# Mutations in a minibinder directed at a bacterial nucleotidyltransferase domain

The target was a bacterial polymerase beta nucleotidyltransferase domain-containing protein, of which the sequence used may represent a single domain.

Target sequence: MPFGLSETTVRTIHTIFQQHPAIDQVIIYGSRAKGNYKQGSDIDLTLIGDALTHDDLLQIMHEINESSIPYLVDLSIFHDISDPAVREHIQRRGCVFYQKIT

Starting sequence of the 92-residue minibinder: GLVVVEFKIKTPDRFKLIAYDEDDSPDDLIQAVYEIKERDGKKYVLAKIRPLNDPNAPVVIYEKEISESVIKDEKLLLDFFKGIVEQYIAEN

The two are predicted to dock like this:
């Protein structure tokens, strides 16, 4: 079970991302990427893609919230993150969660 | 009654509750994730509830109308969220 998430949960999130072609890659970070998560830990994700907009972020978050995904999901666009500590953590500890199929 | 293990406020509109029924084993933890939504001038809670320690268990979804007076009172809000978990336990 990757990152402590069921195959169904991962597949549901991947299906949402596949509907958004501006996403090139999604990085999971935080406890689930580090392996020190608890069963109820949040899912921390950052989106990578030069064409991503704030409207994309809002729509993707809406689709996640309307789905059957039973976790709190933290979603951001990587190139919009201003906090250097957050960027460094993602670069150092992040793992590829989703890669656009080409 | 429920024994609350964790109550997390992620945003003013998104919450997590982890609890167990005092009449059950404390290992039978339940996770509920909540979002407060608005439609047609009314507020609703969308709740997604599952057994915490079985990531493959079915997720049960509830949608309940909620008043502003409950939202603004943290004790009433927590009691409202606990009531949805109690319904989950009774039905599942």
């Amino acid at each position: 079970m990757p990152f402590g998430l069921s195959e169904t949960t991962v597949r549901t999130i991947h299906t949402i991302f596949q509907q958004h072609p501006a996403i090139d890659q999604v990085i999971i970070y935080g406890s689930r990427a580090k392996g020190n998560y608890k069963q109820g830990s949040d899912i921390d994700l950052t989106l990578i893609g030069d064409a991503l907009t704030h409207d994309d972020l809002l729509q993707i978050m809406h689709e996640i919230n309307e789905s059957s995904i039973p976790y709190l999901v933290d979603l951001s666009i990587f190139h919009d993150i201003s906090d250097p500590a957050v960027r460094e953590h993602i670069q150092r500890r992040g793992c590829v969660f989703y890669q656009k199929i080409t | 009654g429920l024994v609350v293990v964790e109550f997390k406020i992620k945003t003013p509109d998104r919450f997590k509750l982890i609890a167990y029924d005092e009449d059950d084993s404390p290992d039978d933890l339940i996770q509920a994730v909540y979002e407060i939504k608005e439609r047609d001038g009314k507020k609703y809670v969308l709740a997604k509830i599952r057994p915490l320690n079985d990531p493959n268990a079915p997720v049960v979804i509830y949608e309940k109308e909620i008043s502003e007076s409950v939202i603004k009172d943290e004790k009433l809000l927590l009691d409202f969220f606990k009531g949805i978990v109690e319904q989950y336990i009774a039905e599942n």

The site centred on a target segment running from a helix (M61 to E66) through a loop (S67 to L72) into a strand (V73 and D74), together with loop residues Q39, G40 and D42 and the N-terminus. The binder faced it mainly with side chains from its β-strands. All structures described here, and every gain, loss or lack of change in binding, were computed rather than measured.

A script chose the mutations. Each candidate was made from, and compared with, the incumbent, meaning the best design up to that point. Mutations always refer to the binder.

## E35Y

E35Y, in strand 3, was predicted to strengthen binding. The glutamate had hydrogen-bonded to target N65 but lay close to the negative charge of target E66. Tyrosine gave up the hydrogen bond and still rested against N65, suggesting that relief of charge repulsion outweighed that loss. This candidate became the incumbent.

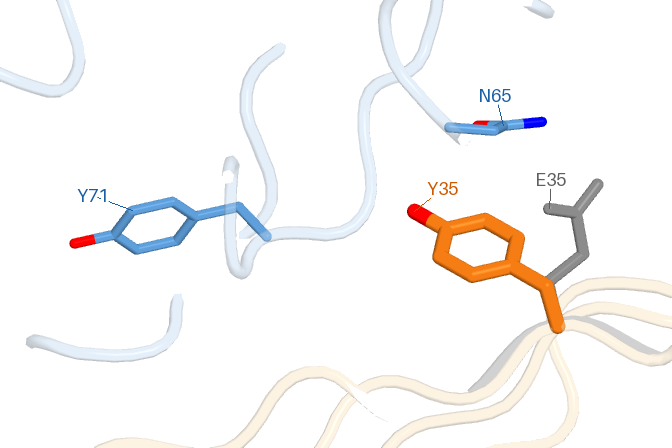
E35Y near target N65 and Y71, with the old side chain in gray, the new one in orange and target residues in blue. Only one of the repeated predictions is pictured each time, with dashes for its possible hydrogen bonds; the text counts only contacts that most of the models share.

## V4I

With V4I, in strand 1, the modelled interaction became much stronger. Neither valine nor isoleucine made a persistent contact with the target. Elsewhere, binder L46 gained contact with target E66, and binder K48 with target S67 and S68. The extra methyl group may have adjusted the binder's own packing, although the contacts do not establish why the effect was so large. V4I was carried forward.

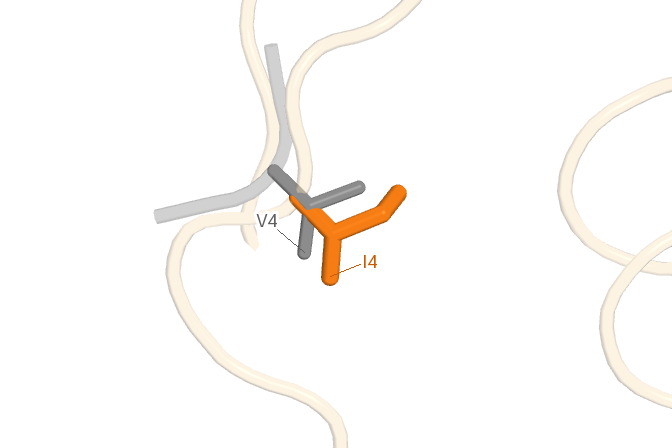
V4I, with no target residue near enough to be drawn.

## R39K/R50I/P55E

R39K/R50I/P55E gave a better predicted binder. In strand 4, isoleucine at position 50 lost the arginine's hydrogen bond to target Y71 but stayed against P70 and Y71, whose rings plausibly suit a compact nonpolar partner. Binder loop residue 55 touched target M1 before and after, while binder position 39, in strand 3, had no stable contact in either form.

Binder Q31 also gained contact with target G40, binder K48 exchanged packing against target S67 for I69, and the backbone of binder L52 formed a hydrogen bond to target Q39. No single mutation could be credited, and all three joined E35Y and V4I in the incumbent.

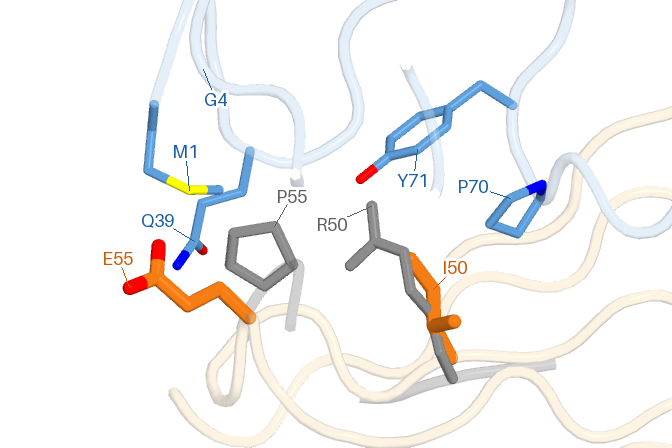
R50I and P55E with target M1, G4, Q39, P70 and Y71.

## V33R

V33R was predicted to destabilize the complex severely. The strand 3 valine had nestled against target P70, Y71 and L72, and with arginine the binder could not be placed reliably. A long, charged side chain probably fitted poorly against this largely nonpolar patch. The incumbent was retained.

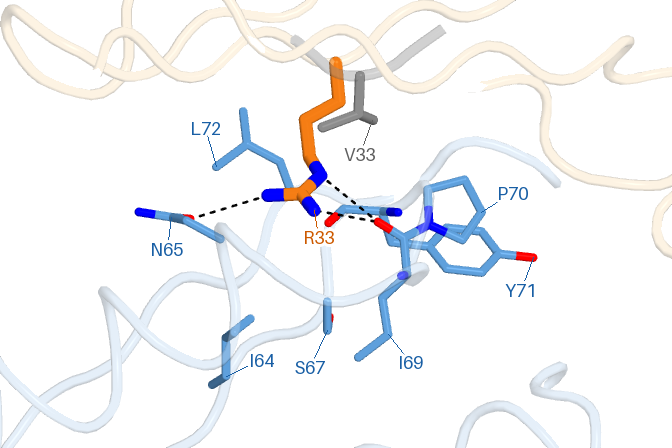
V33R with target I64, N65, S67, I69, P70, Y71 and L72.

## Y35H/I61K/I89L

Y35H/I61K/I89L was a poorer predicted binder and was set aside. In the incumbent, Y35 lay against both target N65 and E66, whereas histidine reached only N65. In strand 5, I61K traded packing against target S68 for a hydrogen bond to the target E66 backbone. Binder position 89, in helix 2, made no lasting contact. Binder V59 gained contact with target S68, but binder K8, L46 and K48 lost packing against target L72, E66 and P70, respectively. Reduced packing may explain the result, though the individual contributions were unresolved.

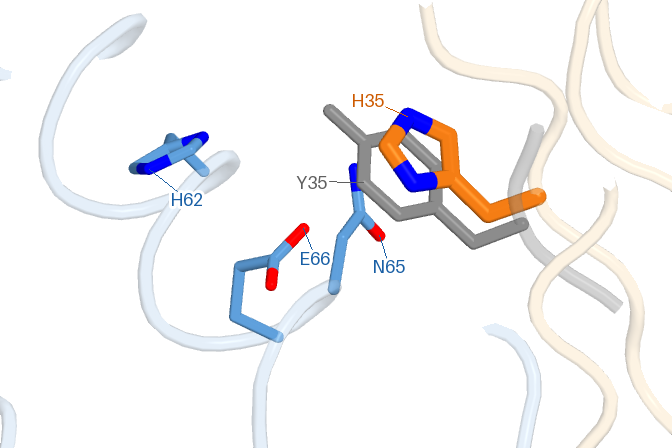
Y35H with target H62, N65 and E66.

## I50Y

I50Y was predicted to weaken binding greatly. Tyrosine contacted target P70 and Y71 just as isoleucine had, so the local contacts did not explain the decline. Binder K8 lost contact with target L72, and binder Y35 with target E66, perhaps because the rigid ring altered how the sheet sat on the target. Isoleucine was kept.

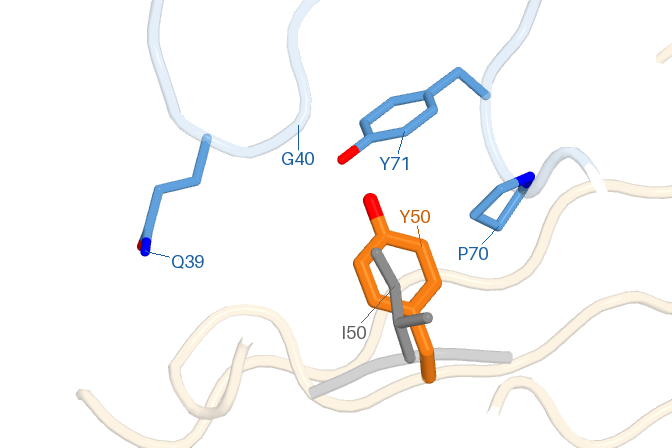
I50Y with target Q39, G40, P70 and Y71.

## K16S/V33W/V59T

K16S/V33W/V59T was predicted to be highly damaging and was not adopted. In the incumbent, K16 of strand 2 formed a salt bridge with target D42, hydrogen-bonded to the target G40 backbone and leaned on target L72. Binder V33 covered target P70 to L72, and binder loop residue V59 touched P70. The candidate had no dependable bound arrangement. Serine was probably too short to replace lysine and tryptophan too bulky to replace valine, but neither was examined alone.

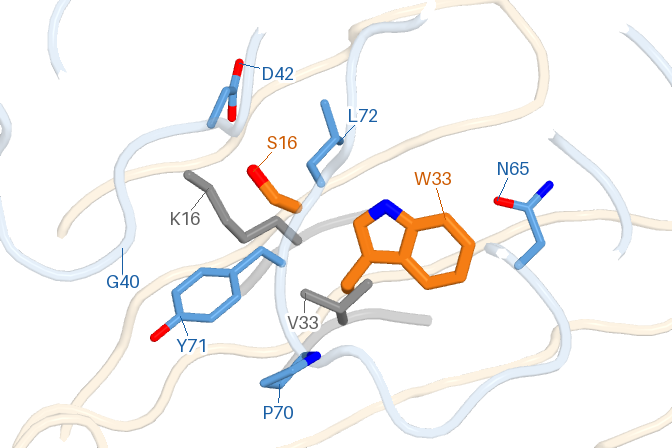
V33W and K16S with target G40, D42, N65, P70, Y71 and L72.

## K37I

The modelled interaction became much weaker with K37I. The strand 3 lysine had formed a salt bridge with target E66, which isoleucine only grazed. Binder Y35 and L46 also lost contact with E66, as did binder K8 with target L72. The charge pair therefore appeared to help hold its neighbours against the target helix, and the lysine stayed.

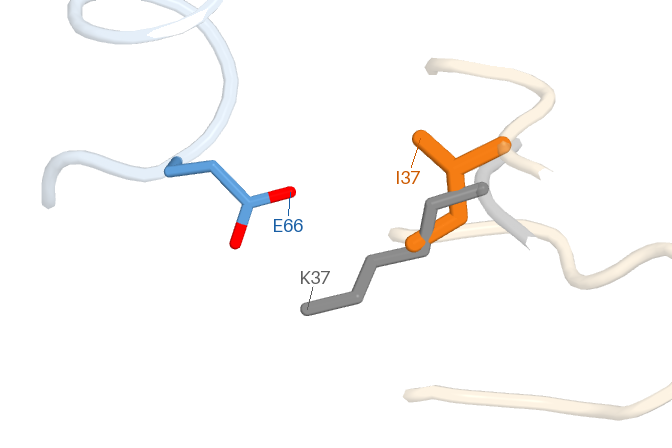
K37I with target E66.

## K16R/L52S/I61L

K16R/L52S/I61L produced a far poorer predicted binder, leaving the incumbent in place. Arginine reproduced the lysine's contacts with target G40, D42 and L72. Binder L52 had rested against target Q39 and G40, with a backbone hydrogen bond to Q39, but serine merely brushed Q39. I61L removed the contact with target S68. Binder K8, K48 and I50 also lost packing against target L72, I69 and Y71, respectively. The direct losses pointed to L52S and I61L, without excluding a cost from K16R.

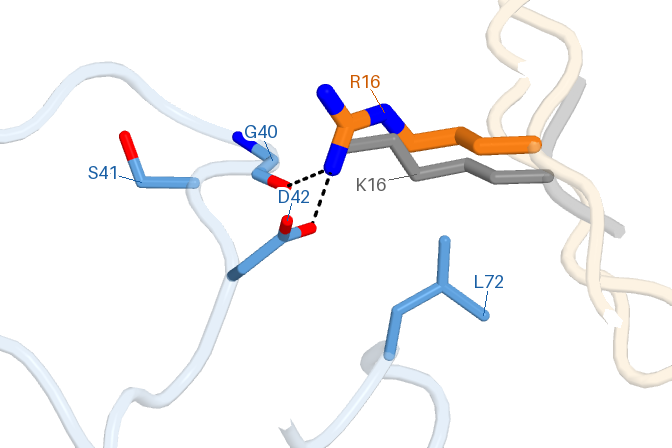
K16R with target G40, S41, D42 and L72.

## R14Y

R14Y, in strand 2, was predicted to weaken binding. Arginine had lain along target M61 and N65 and hydrogen-bonded to the target V73 backbone. Tyrosine kept these interactions, adding contact with target L72 and a hydrogen bond to the target Y71 backbone. However, binder K10 and V33 both lost contact with L72, and the packing of binder K48 moved from target I69 to S67. The ring's gains may have come at its neighbours' expense, and the mutation was dropped.

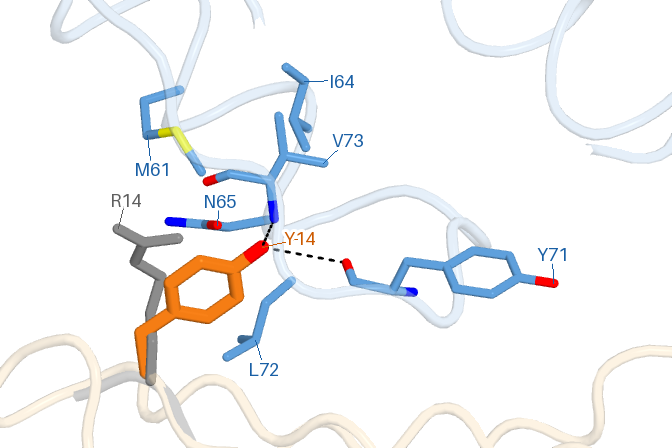
R14Y with target M61, I64, N65, Y71, L72 and V73.

## K10L/L46F/E55D

K10L/L46F/E55D was predicted to destabilize the complex and was not retained. In strand 1, leucine at position 10 touched target L72 and D74 but could not replace the lysine's salt bridge with D74. L46F and E55D preserved contact with target E66 and M1, respectively, although binder Y35 lost its contact with E66. The missing salt bridge was a plausible cause, but it was not isolated.

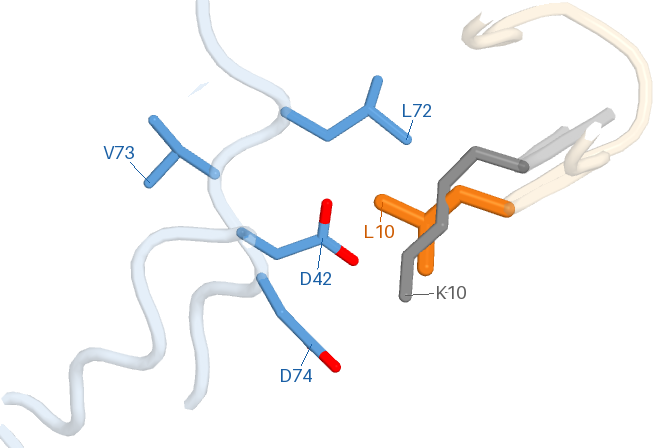
K10L with target D42, L72, V73 and D74.

## Q31E/K48R/N53I

For Q31E/K48R/N53I, the modelled interaction weakened sharply. Binder K48, in strand 4, had hydrogen-bonded to the backbone of target I64, N65, S67 and I69, and binder Q31, in strand 3, to that of target P70. Binder loop residue N53 had only skimmed target Q39. No trustworthy placement emerged for the candidate, which was discarded. Arginine's broad guanidinium group may not fit where lysine's compact ammonium group met the end of the target helix, and glutamate cannot donate a hydrogen bond as glutamine does. Either change could have contributed.

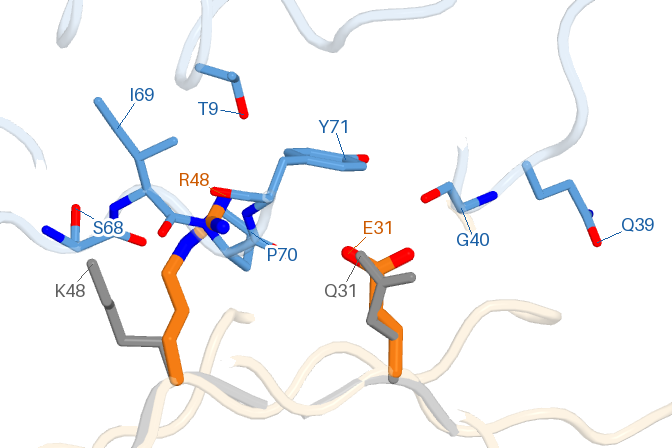
K48R and Q31E, with the candidate laid onto the incumbent's pose, near target T9, Q39, G40, S68, I69, P70 and Y71.

## R14H

R14H gave a poorer predicted binder. Histidine touched and hydrogen-bonded to target N65 but lost the arginine's contacts with target M61 and the V73 backbone, probably for lack of reach. Binder V33 also lost contact with target L72, binder L52 lost its hydrogen bond to target Q39, and binder K48 packed against target S67 in place of I69. The incumbent was unchanged.

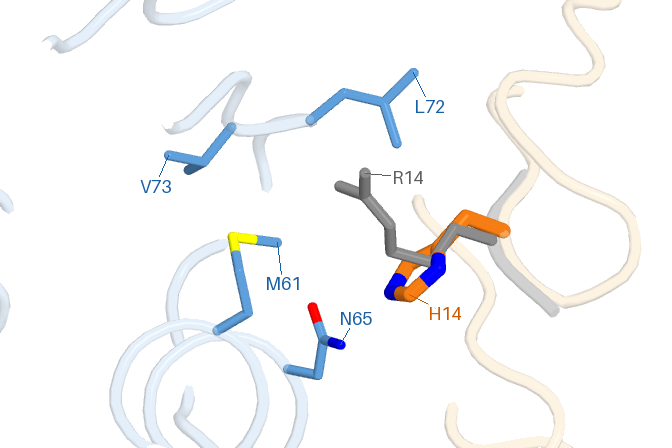
R14H with target M61, N65, L72 and V73.

## Y35E

Y35E, which restored the starting residue, was predicted to be strongly damaging. Packing against target N65 and E66 gave way to a negative charge close to E66, and the binder shifted on the target. Binder K48 lost its hydrogen bond to the target I64 backbone, while binder K8 and L46 parted from target L72 and E66, respectively. This supported the repulsion inferred from E35Y, and tyrosine was kept.

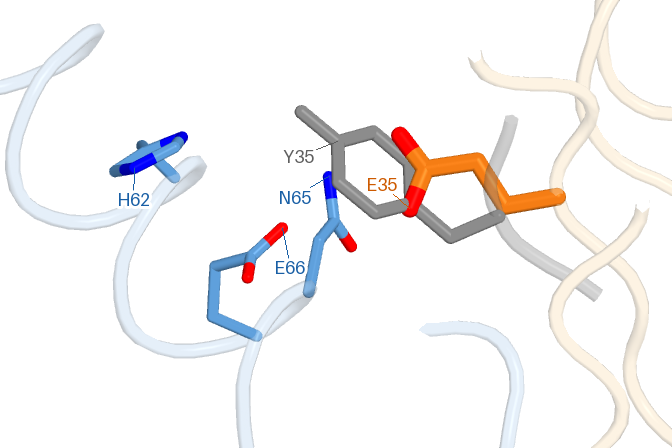
Y35E with target H62, N65 and E66.

## K16Y/Y35L/K48I

K16Y/Y35L/K48I was predicted to destabilize the complex greatly and was not carried forward. Its bound geometry was too uncertain for new contacts to be assigned. The mutations removed the lysine paired with target D42, the ring lying against target N65 and E66, and the lysine bonded to the target backbone between I64 and I69. An isoleucine side chain cannot form such hydrogen bonds, but its share of the loss remained unknown.

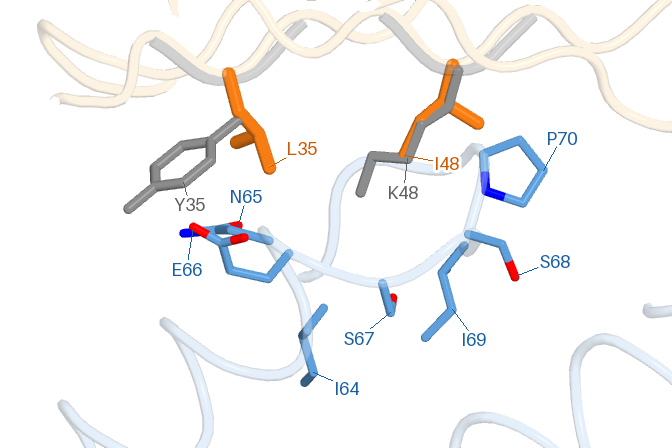
K48I and Y35L, with the candidate laid onto the incumbent's pose, near target I64, N65, E66, S67, S68, I69 and P70.

## R14K

The modelled interaction grew weaker with R14K. Lysine preserved the charge but made only marginal contact with target M61, N65 and V73, and binder Y35 lost contact with target E66. Together with R14Y and R14H, this suggested that the position benefited from arginine's combination of reach, flexibility and a flat hydrogen-bonding group. Arginine remained.

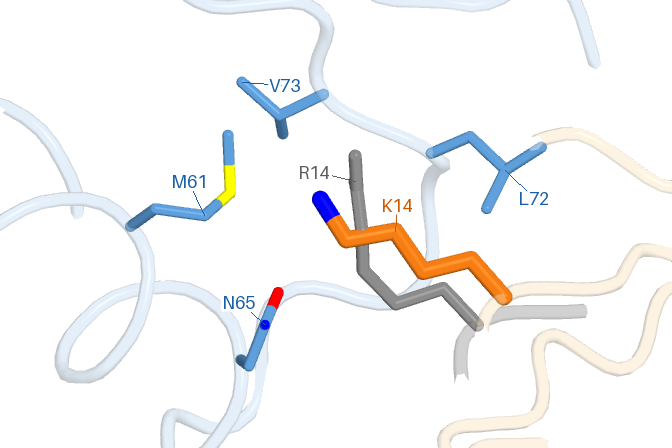
R14K with target M61, N65, L72 and V73.

## K16Y

K16Y alone yielded a much poorer predicted binder and was rejected. The lysine had engaged target G40, D42 and L72, whereas the candidate could not be positioned with any certainty. Loss of the charge pair, the bulk of the ring, or both were likely responsible. This mutation could by itself have accounted for the K16Y/Y35L/K48I result, which therefore said little about Y35L or K48I.

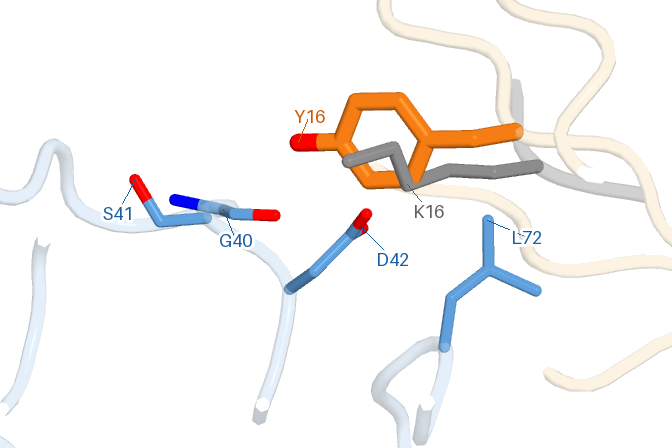
K16Y with target G40, S41, D42 and L72.

## A19V

A19V, in strand 2, was predicted to be tolerated, with essentially no change in binding. Neither residue consistently touched the target, and the only contact lost was the packing of binder K48 against target I69. The candidate did not displace the incumbent.

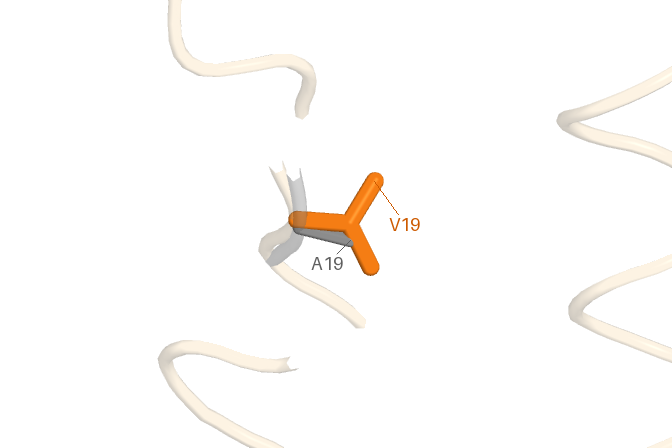
A19V, with no target residue near enough to be drawn.

## V4I/E35Y/R39K/R50I/P55E

The best design overall carried V4I/E35Y/R39K/R50I/P55E. It was a far better predicted binder than the starting design, and its interface was modelled with confidence.

Final sequence: GLVIVEFKIKTPDRFKLIAYDEDDSPDDLIQAVYYIKEKDGKKYVLAKIIPLNDENAPVVIYEKEISESVIKDEKLLLDFFKGIVEQYIAEN

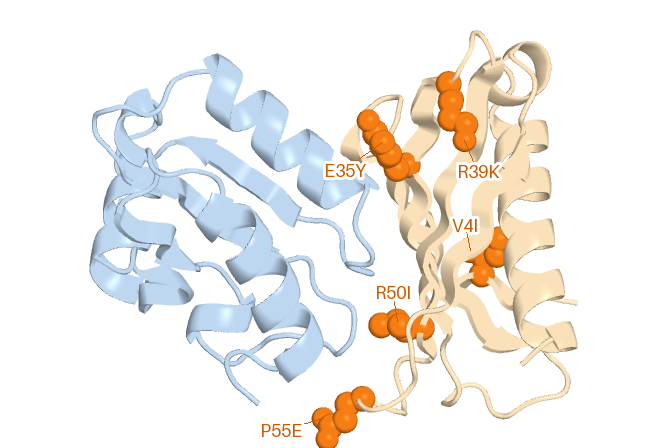
The whole final complex, with the target in pale blue, the binder in pale orange and the side chains that differ from the start as orange spheres.

## What the predictions favored

The predictions favored a sheet that met the target's acidic residues with lysines: binder K8 and K16 at target D42, binder K10 at target D74, and binder K37 at target E66. Single mutations supported this for K16 and K37. They also favored side chains able to hydrogen-bond to the target backbone, with arginine the best residue tried at binder position 14. Binder K48 and Q31 played similar roles at the target's helix end and the following loop, although both were changed only in combinations.

Against target P70, Y71 and L72, the models preferred compact, branched nonpolar residues, namely valine at binder position 33 and isoleucine at 50, with binder L52, V59 and I61 providing further packing. Uncharged tyrosine suited binder position 35, beside target N65 and E66. Isoleucine at binder position 4 was predicted to be strongly advantageous without steadily touching the target.

The predictions argued against an acidic residue near target E66, arginine at binder position 33, tyrosine at binder positions 14, 16 or 50, and uncharged replacements for the salt-bridging lysines. Even a mutation that kept or added contacts of its own could be disfavored when contacts elsewhere in the interface were lost.